The surface covered here is a greasy strand bordered by two loops, one mixing aromatic, basic and polar residues and the other carrying acids, with stretches of helix at its edge. It belongs to a PemK/MazF family toxin of a type II toxin-antitoxin system, from Thermodesulfobacteriota; the sequence may be one domain of the protein. The binder is a nanobody, which reaches its target mainly through three loops, CDR1 to CDR3. Structures and rankings alike are computed: they express how good an interface is predicted to look, and no experiment backs them.

Target: MYSRGAVFFDDNFRYLNTPGETGEKILILINTPKSDDHLILVKTTSQQHSKPQLPGCIDSHHKIFYMPVGSDILSKNTWIQLDDHFLFQQQHAAKVFKHLGNLKPKTIKNIVDCFLLHNEDDLSPIIKNMILPPVSQGIQALAAKFNNKR
Starting binder: QVQLQESGGGLVQPGGSLRLSCAASGFTVSTYVVGWFRQAPGKEREFVAASDWRRGSTNYADSVKGRFTISTDNAKNTVYLQMNSLNSGDTAVYYCAAVEGGAVYRGLEASALYWGQGTQVTVSS

The predicted pose of the binder on its target:
């Protein structure tokens, strides 16, 4: 079952804009998908140039979250690259991704907060609604109460 | 509401050309990865071309490289697929699809959030 903070491994991750090579990537799920939702993933690297300072959300220009070894389940210092996100259908992910484990709840909360801090204004409402945690969704629902449903 | 509508399909002779259009509403095509897929009868849907305007990249399936060109008209919020030197192997329903965020070539079809309804291209003598 998919929940935000799930950590995946893809041994053949290929960017659309990268010349013909594929590579291994660790990916982090930043949403808890409903039955038909896509997974929303961010990529990581362990090979970032280290001027590593403090853990956590770093410099808005590069949109990075630093997760040092020992702070969570990953075995290397990890830079989470929040300048992009990737969508995958759940059925595709089940065939391709290997589940490595789940980040601690506080770690994934801090990553999602960092992602939204840097990207919220550029996200479509549909994607934003799939990422927002329950508390933020509650606030968003109050703001929208005059427009719809219940 | 996000919608994609393909047009421009039809019957064409081998060696001929067609230009497909994908008109988008509910989002700006220049902020999404927009791609074209096709499905021939009895076959699985296959990738044709995609453009990632934000990152300045385009990609084509090997079977269409040099013959097909993807382009965008931002004023009309429309993505085009120019198809030249058509042959019988190009006969299919052509779909456009849109992805928000980064596109992964191996998973592009699985990444698409929105799909058009398709337009038929038939290449026959």
């Amino acid at each position: 079952m998919y929940s935000r903070g799930a950590v995946f491994f893809d041994d053949n991750f290929r960017y659309l804009n990268t010349p013909g090579e594929t590579g291994e990537k660790i990916l982090i799920l930043i949403n808890t998908p409903k039955s038909d939702d896509h997974l929303i993933l961010v990529k990581t690297t362990s090979q970032q140039h280290s001027k590593p300072q403090l853990p956590g959300c770093i410099d808005s220009h590069h949109k990075i979250f630093y997760m040092p070894v020992g702070s969570d389940i990953l075995s290397k210092n990890t830079w989470i690259q929040l300048d992009d996100h990737f969508l995958f259908q759940q059925q595709h992910a089940a065939k391709v991704f290997k589940h490595l484990g789940n980040l601690k709840p506080k770690t994934i909360k801090n990553i999602v907060d960092c992602f939204l801090l840097h990207n919220e204004d550029d996200l479509s409402p549909i994607i934003k609604n799939m990422i927002l945690p329950p508390v933020s969704q509650g606030i968003q629902a109050l703001a929208a109460k005059f427009n719809n449903k219940r | 509401q996000v919608q994609l509508q393909e047009s421009g399909g039809g019957l064409v002779q081998p060696g001929g050309s067609l230009r497909l259009s994908c008109a988008a509403s509910g989002f700006t095509v220049s902020t999404y990865v927009v791609g074209w897929f096709r499905q021939a009868p009895g076959k699985e849907r296959e990738f044709v071309a995609a453009s990632d305007w934000r990152r300045g990249s385009t990609n084509y399936a090997d079977s269409v490289k040099g013959r097909f060109t993807i382009s965008t008209d931002n004023a009309k919020n429309t993505v085009y697929l120019q198809m030249n030197s058509l042959n019988s192997g190009d006969t299919a329903v052509y779909y456009c699809a849109a992805v928000e965020g980064g596109a992964v070539y191996r998973g592009l079809e699985a990444s698409a959030l929105y799909w058009g309804q398709g337009t038929q291209v038939t290449v026959s003598s």

On the target, the strand is F86, L87 and F88, the loops are F13 to N17 and D83 to H85, and the helix residues include H92, I126 and I127. The starting binder is the first current lead. Each trial changes two of its residues.

What happens when two CDR3 residues change together, A103I and L113K? The pair ranks far lower, and the current lead stays. In the lead, the binder's A103 pairs backbone to backbone with the target's L16 and touches its side chain, while L113 rests on H38 and L87. The variant has no trustworthy modelled pose, so its new contacts can't be read. A likely factor is K113, which brings charge to a greasy spot, but the two changes aren't separated.

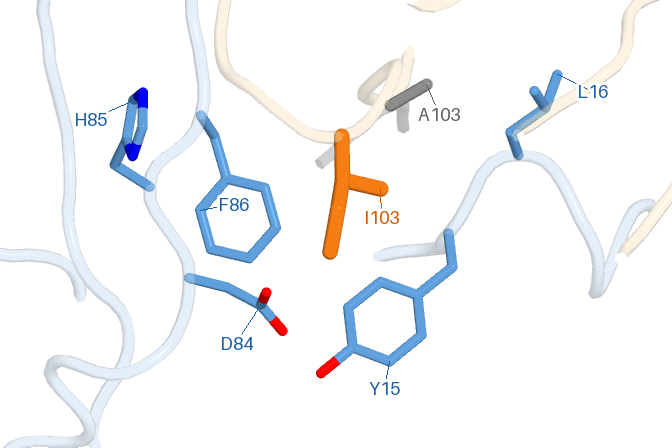
A103I in close-up, with the old side chain gray, the new one orange, and target residues Y15, L16, D84, H85 and F86 blue. In every panel, a dashed line is a polar contact in that particular model; some don't hold up in repeat predictions, and the text doesn't count them.

How does the current lead respond to R55N in CDR2 with G102D in CDR3? Predicted affinity falls far, so neither change is kept. R55 forms a salt bridge with the target's D84 and touches N17; G102 bonds through its backbone to D84 and H85. The variant's pose is unreliable. Charge offers a plausible reason: N55 gives up a positive partner for D84, and D102 adds a negative group close by.

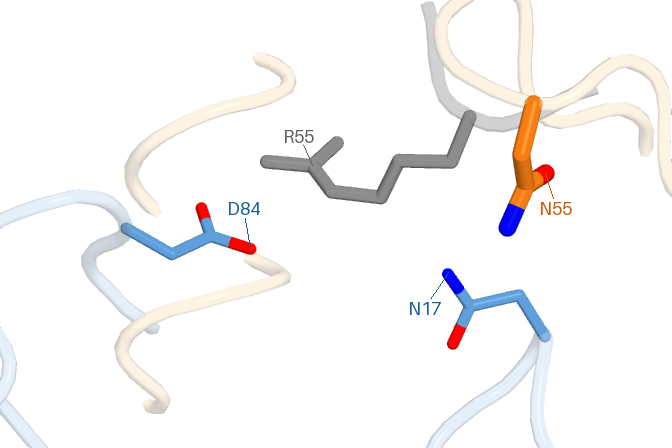
R55N laid onto the earlier design's pose, with target residues N17 and D84.

Do larger greasy side chains suit neighboring CDR3 positions, as G102V and A103L? Together they rank lower, and the current lead stands. Both original residues are small and bond through their backbones, G102 to D84 and H85, A103 to L16. No dependable pose shows what replaces those bonds. Added bulk may disturb this close stretch, though which residue matters more is unknown.

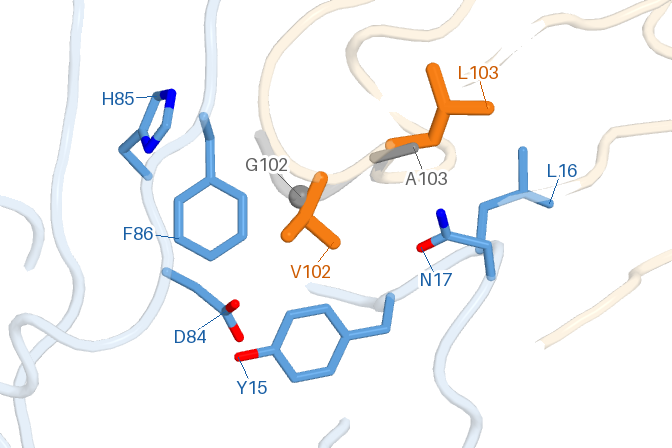
G102V and A103L, with target residues Y15, L16, N17, D84, H85 and F86.

What if CDR3 takes G102D along with A110R? This pair is predicted to be very harmful, and the lead is unchanged. A110 is a small residue that touches the target's Q89 and H92 and bonds through its backbone to H38 and Q89. The model doesn't place the variant confidently. Arginine is far larger than alanine and may not fit there, while D102 again puts a negative charge near D84; the trial can't divide the blame.

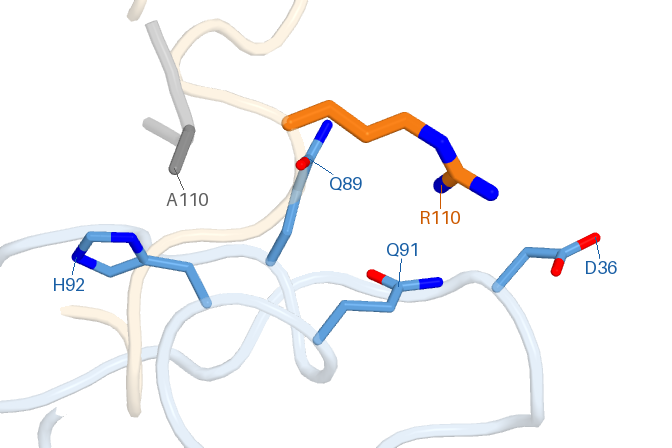
A110R laid onto the earlier design's pose, with target residues D36, Q89, Q91 and H92.

And if position 102 turns positive instead, as G102R, with E100V beside it in CDR3? The result is about level, so the current lead is kept. E100 loses its hydrogen bonds to the target's S124, and V100 keeps only the contact with I127. R102 gains a salt bridge with D84 and touches Y15, while the backbone bond to H85 survives. The new charge pairing may offset the lost bonds, but R55 and N59 also lose contacts, so the balance is uncertain.

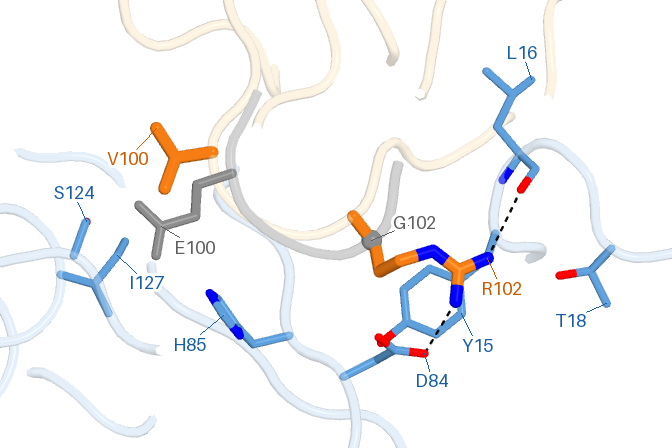
G102R and E100V, with target residues Y15, L16, T18, D84, H85, S124 and I127.

Can more greasy surface help, through S57L in CDR2 and G107F in CDR3? The double change underperforms the current lead in silico and is dropped. S57 sits against the target's N17, and G107 only grazes F88 and H92. The variant has no clear pose. Leucine is a poor chemical match for polar N17, which may contribute; whether F107 helps or hurts can't be told.

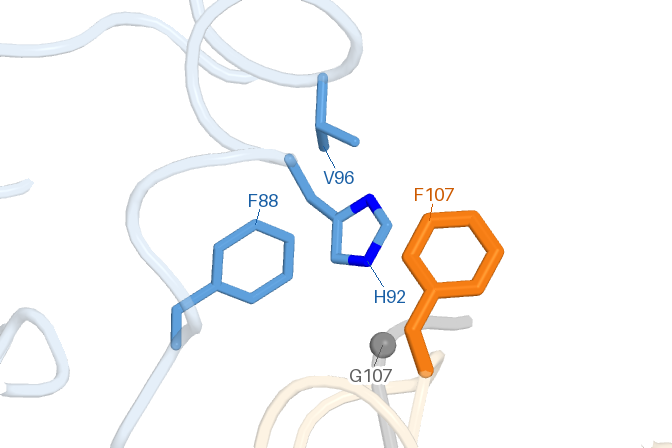
G107F, with target residues F88, H92 and V96.

What do R55M in CDR2 and Y114R in CDR3 do as a pair? They are predicted to impair binding, and the lead remains. R55 holds the salt bridge with D84, and Y114 lies against the target's I126. Although the new pose is uncertain, methionine has no charge to offer D84, and R114 sets a charge beside a greasy isoleucine. Either could explain the drop.

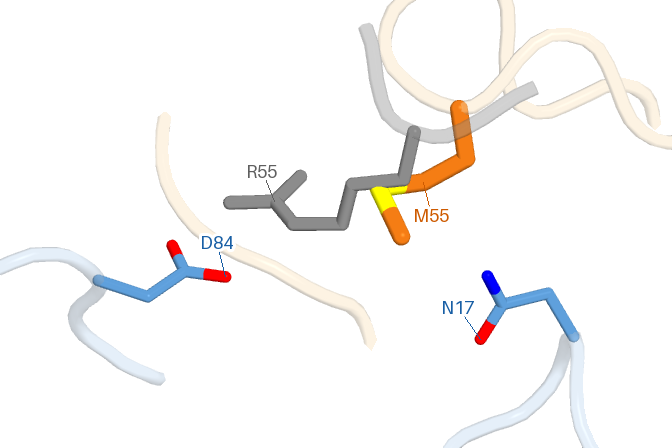
R55M, with target residues N17 and D84.

How does CDR3 fare with A103Y and R106N? The pair looks harmless: it ranks about the same, and the current lead isn't replaced. Y103 still touches L16 but loses its backbone pairing with it. N106 gives up R106's salt bridge with the target's D10 and has only faint contacts with N12 and R14. Elsewhere, the binder's R54 gains contacts with D83 and D84, which may compensate.

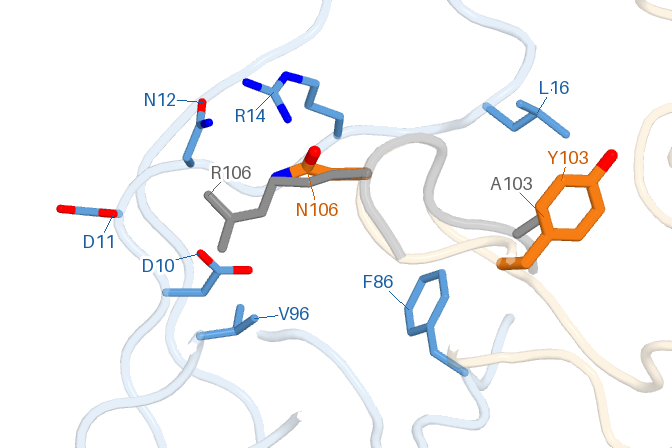
R106N and A103Y, with target residues D10, D11, N12, R14, L16, F86 and V96.

What follows from two small CDR3 changes, G102A and V104T? The pair ranks higher and becomes the current lead. A102 keeps the backbone pairing with H85, loses the backbone bond to D84, and touches Y15, D84 and F86. T104 remains against F13, R14 and F86 but no longer reaches F88. Alanine's methyl group may add a little contact at no great cost in bulk, yet the gain can't be assigned to either change.

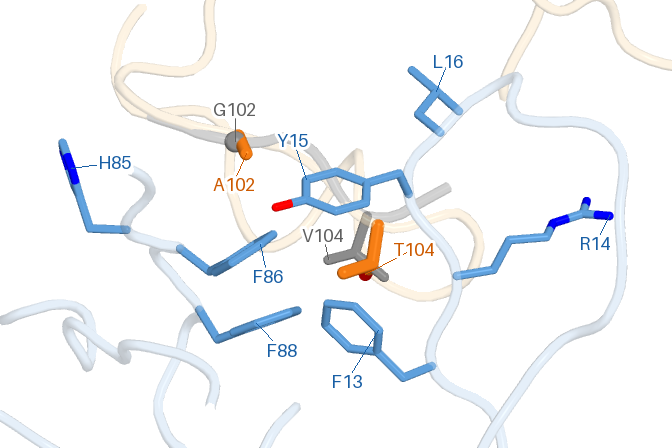
V104T and G102A, with target residues F13, R14, Y15, L16, H85, F86 and F88.

Starting from that lead, what do V33I in CDR1 and A103T in CDR3 bring? Predicted affinity rises strongly, and both changes are carried forward. V33 has only a slight touch on the target's L16, whereas I33 makes a proper contact. T103 keeps both the backbone pairing and the side-chain contact that A103 has with L16. Isoleucine's extra carbon plausibly helps against leucine, but T103 may share the credit.

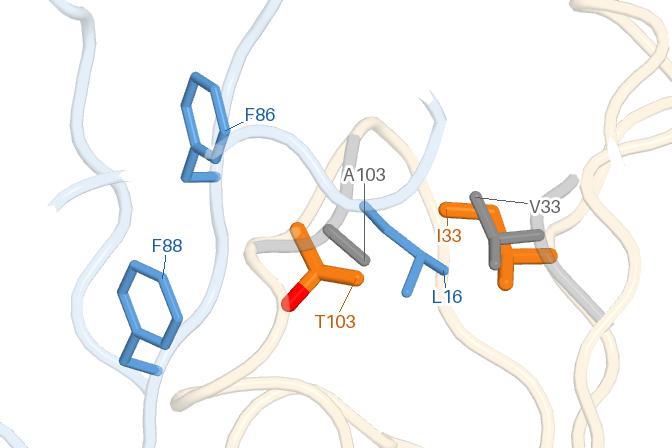
A103T and V33I, with target residues L16, F86 and F88.

Does the new lead accept S57I in CDR2 and A112N in CDR3? It ranks far lower with them, so both are discarded. S57 touches N17, and A112 bonds to the target's H38 through its backbone. The variant can't be placed with confidence. Isoleucine, like leucine, is a greasy partner for polar N17, which may be part of the problem; the share due to N112 is unknown.

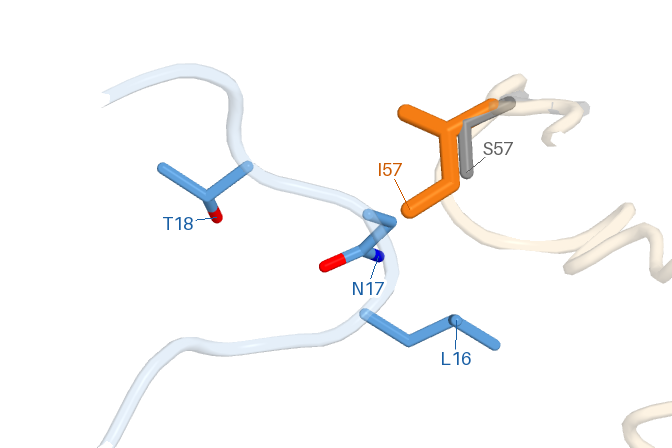
S57I laid onto the earlier design's pose, with target residues L16, N17 and T18.

Is one positive residue as good as another, when R55K in CDR2 is joined by V99T at the start of CDR3? The pair underperforms in silico, and the lead holds. K55 touches N17, but the salt bridge R55 makes with D84 is absent from the model. V99 has no steady target contact, and T99 only skims L87. Y114 also lets go of I126. The missing charge pairing is a reasonable suspect, not a proven one.

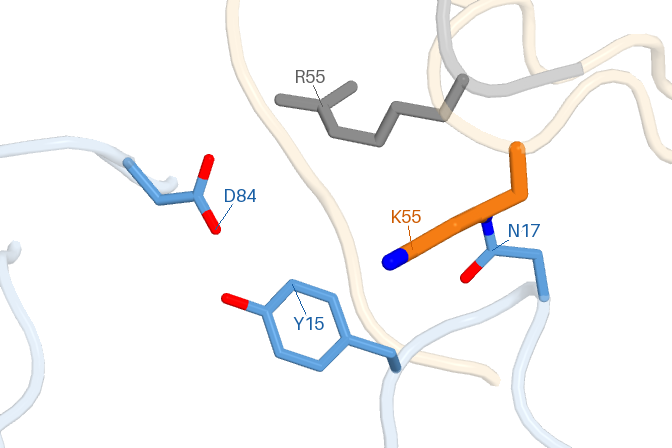
R55K, with target residues Y15, N17 and D84.

What is the effect of A102V and S111G, both in CDR3? They are predicted to be very harmful, and the lead stays. V102 keeps every contact listed for A102, so the contacts don't show a fault there. G111 has no side chain with which to make S111's hydrogen bond to the backbone of L87, and A110 loses its backbone bond to H38. The lost bonds may explain the fall, though V102 isn't cleared.

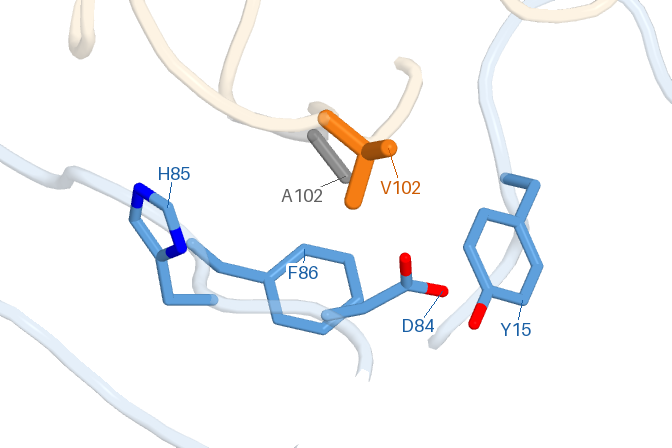
A102V, with target residues Y15, D84, H85 and F86.

What if A102G restores the original glycine while L108F enlarges another CDR3 side chain? The ranking barely moves, and the lead isn't replaced. G102 regains its backbone bond to D84 and keeps the one to H85, but loses A102's side-chain contacts. F108 touches L16 just as L108 does. These exchanges may simply balance, which suggests that glycine and alanine are close to interchangeable here.

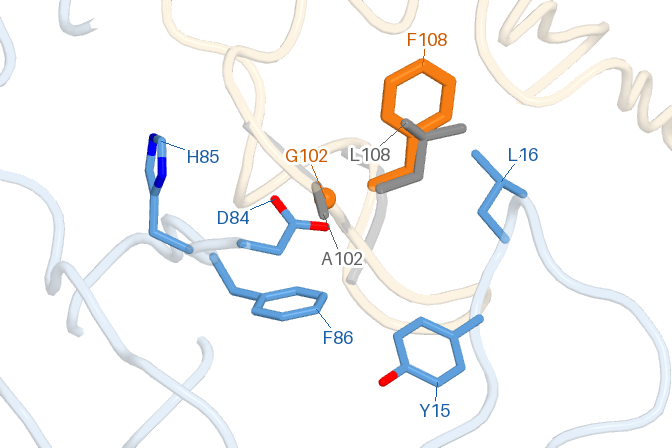
A102G and L108F, with target residues Y15, L16, D84, H85 and F86.

How does CDR3 take Y105R with L108V? Predicted affinity falls far, and the lead is unchanged. Y105 pairs with the target's R14 through its backbone and rests its side chain on it; L108 touches L16. No reliable pose exists for the variant. R105 would bring a second positive charge close to R14, a likely strain, though the smaller V108 could also weaken its contact.

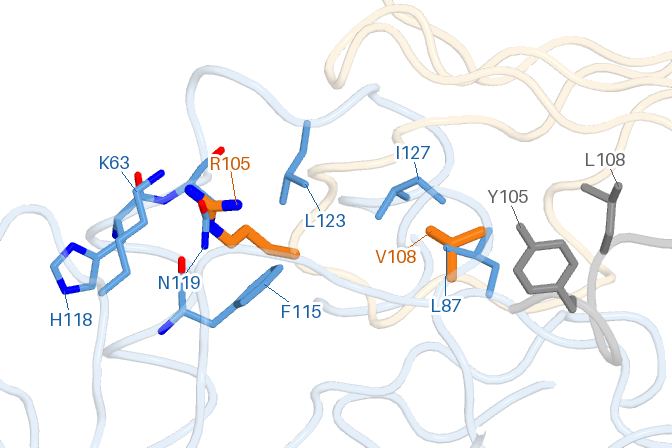
Y105R and L108V laid onto the earlier design's pose, with target residues K63, L87, F115, H118, N119, L123 and I127.

What becomes of the lead with W53Q in CDR2 and R106G in CDR3? It ranks higher and is replaced by the new version. Neither W53 nor Q53 has a steady target contact. R106 gives up its salt bridge with D10 and its contacts with N12 and V96, leaving G106 just brushing H92. T104 and L108 lose contacts too. The listed contacts therefore don't explain the gain, and it can't be assigned to one change.

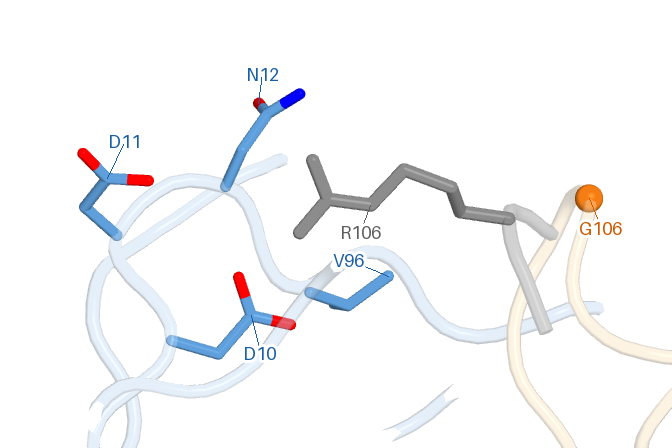
R106G, with target residues D10, D11, N12 and V96.

That version is the overall best, predicted to rank far above the start. It carries V33I, W53Q, G102A, A103T, V104T and R106G.

Final binder: QVQLQESGGGLVQPGGSLRLSCAASGFTVSTYIVGWFRQAPGKEREFVAASDQRRGSTNYADSVKGRFTISTDNAKNTVYLQMNSLNSGDTAVYYCAAVEGATTYGGLEASALYWGQGTQVTVSS

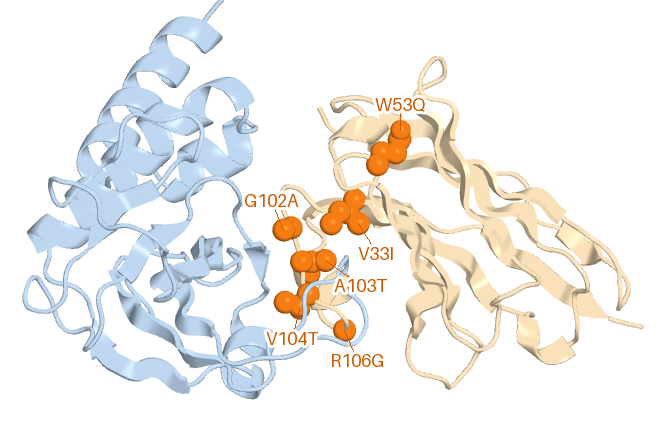
The whole final complex, target pale blue and binder pale orange, with side chains that differ from the start as orange spheres.

What, then, does this target want from a binder? The predictions favor a CDR3 that pairs by backbone with R14, L16, H85 and Q89, using residues 105, 103, 102 and 110. Position 102 appears to suit glycine or alanine; arginine is tolerated in one pair, while aspartate and valine appear only in pairs that fall. At 103, threonine belongs to the best design, and isoleucine and leucine appear only in losing pairs. A110 is best left small and Y105 aromatic, on the evidence of one paired trial each.

Around the acidic loop, arginine at 55 is the safest choice: asparagine, methionine and lysine all come with lower ranks, though never alone. S57 should stay small and polar beside N17, since both greasy replacements sit in losing pairs. I33 offers L16 a greasy partner, L113 and Y114 do the same for L87 and I126, and S111 supplies a hydrogen bond to L87. By contrast, the salt bridge from R106 to D10 seems dispensable. The things to avoid are negative charge near D84, positive charge near R14 or the greasy patches, and bulk where CDR3 runs close to the target.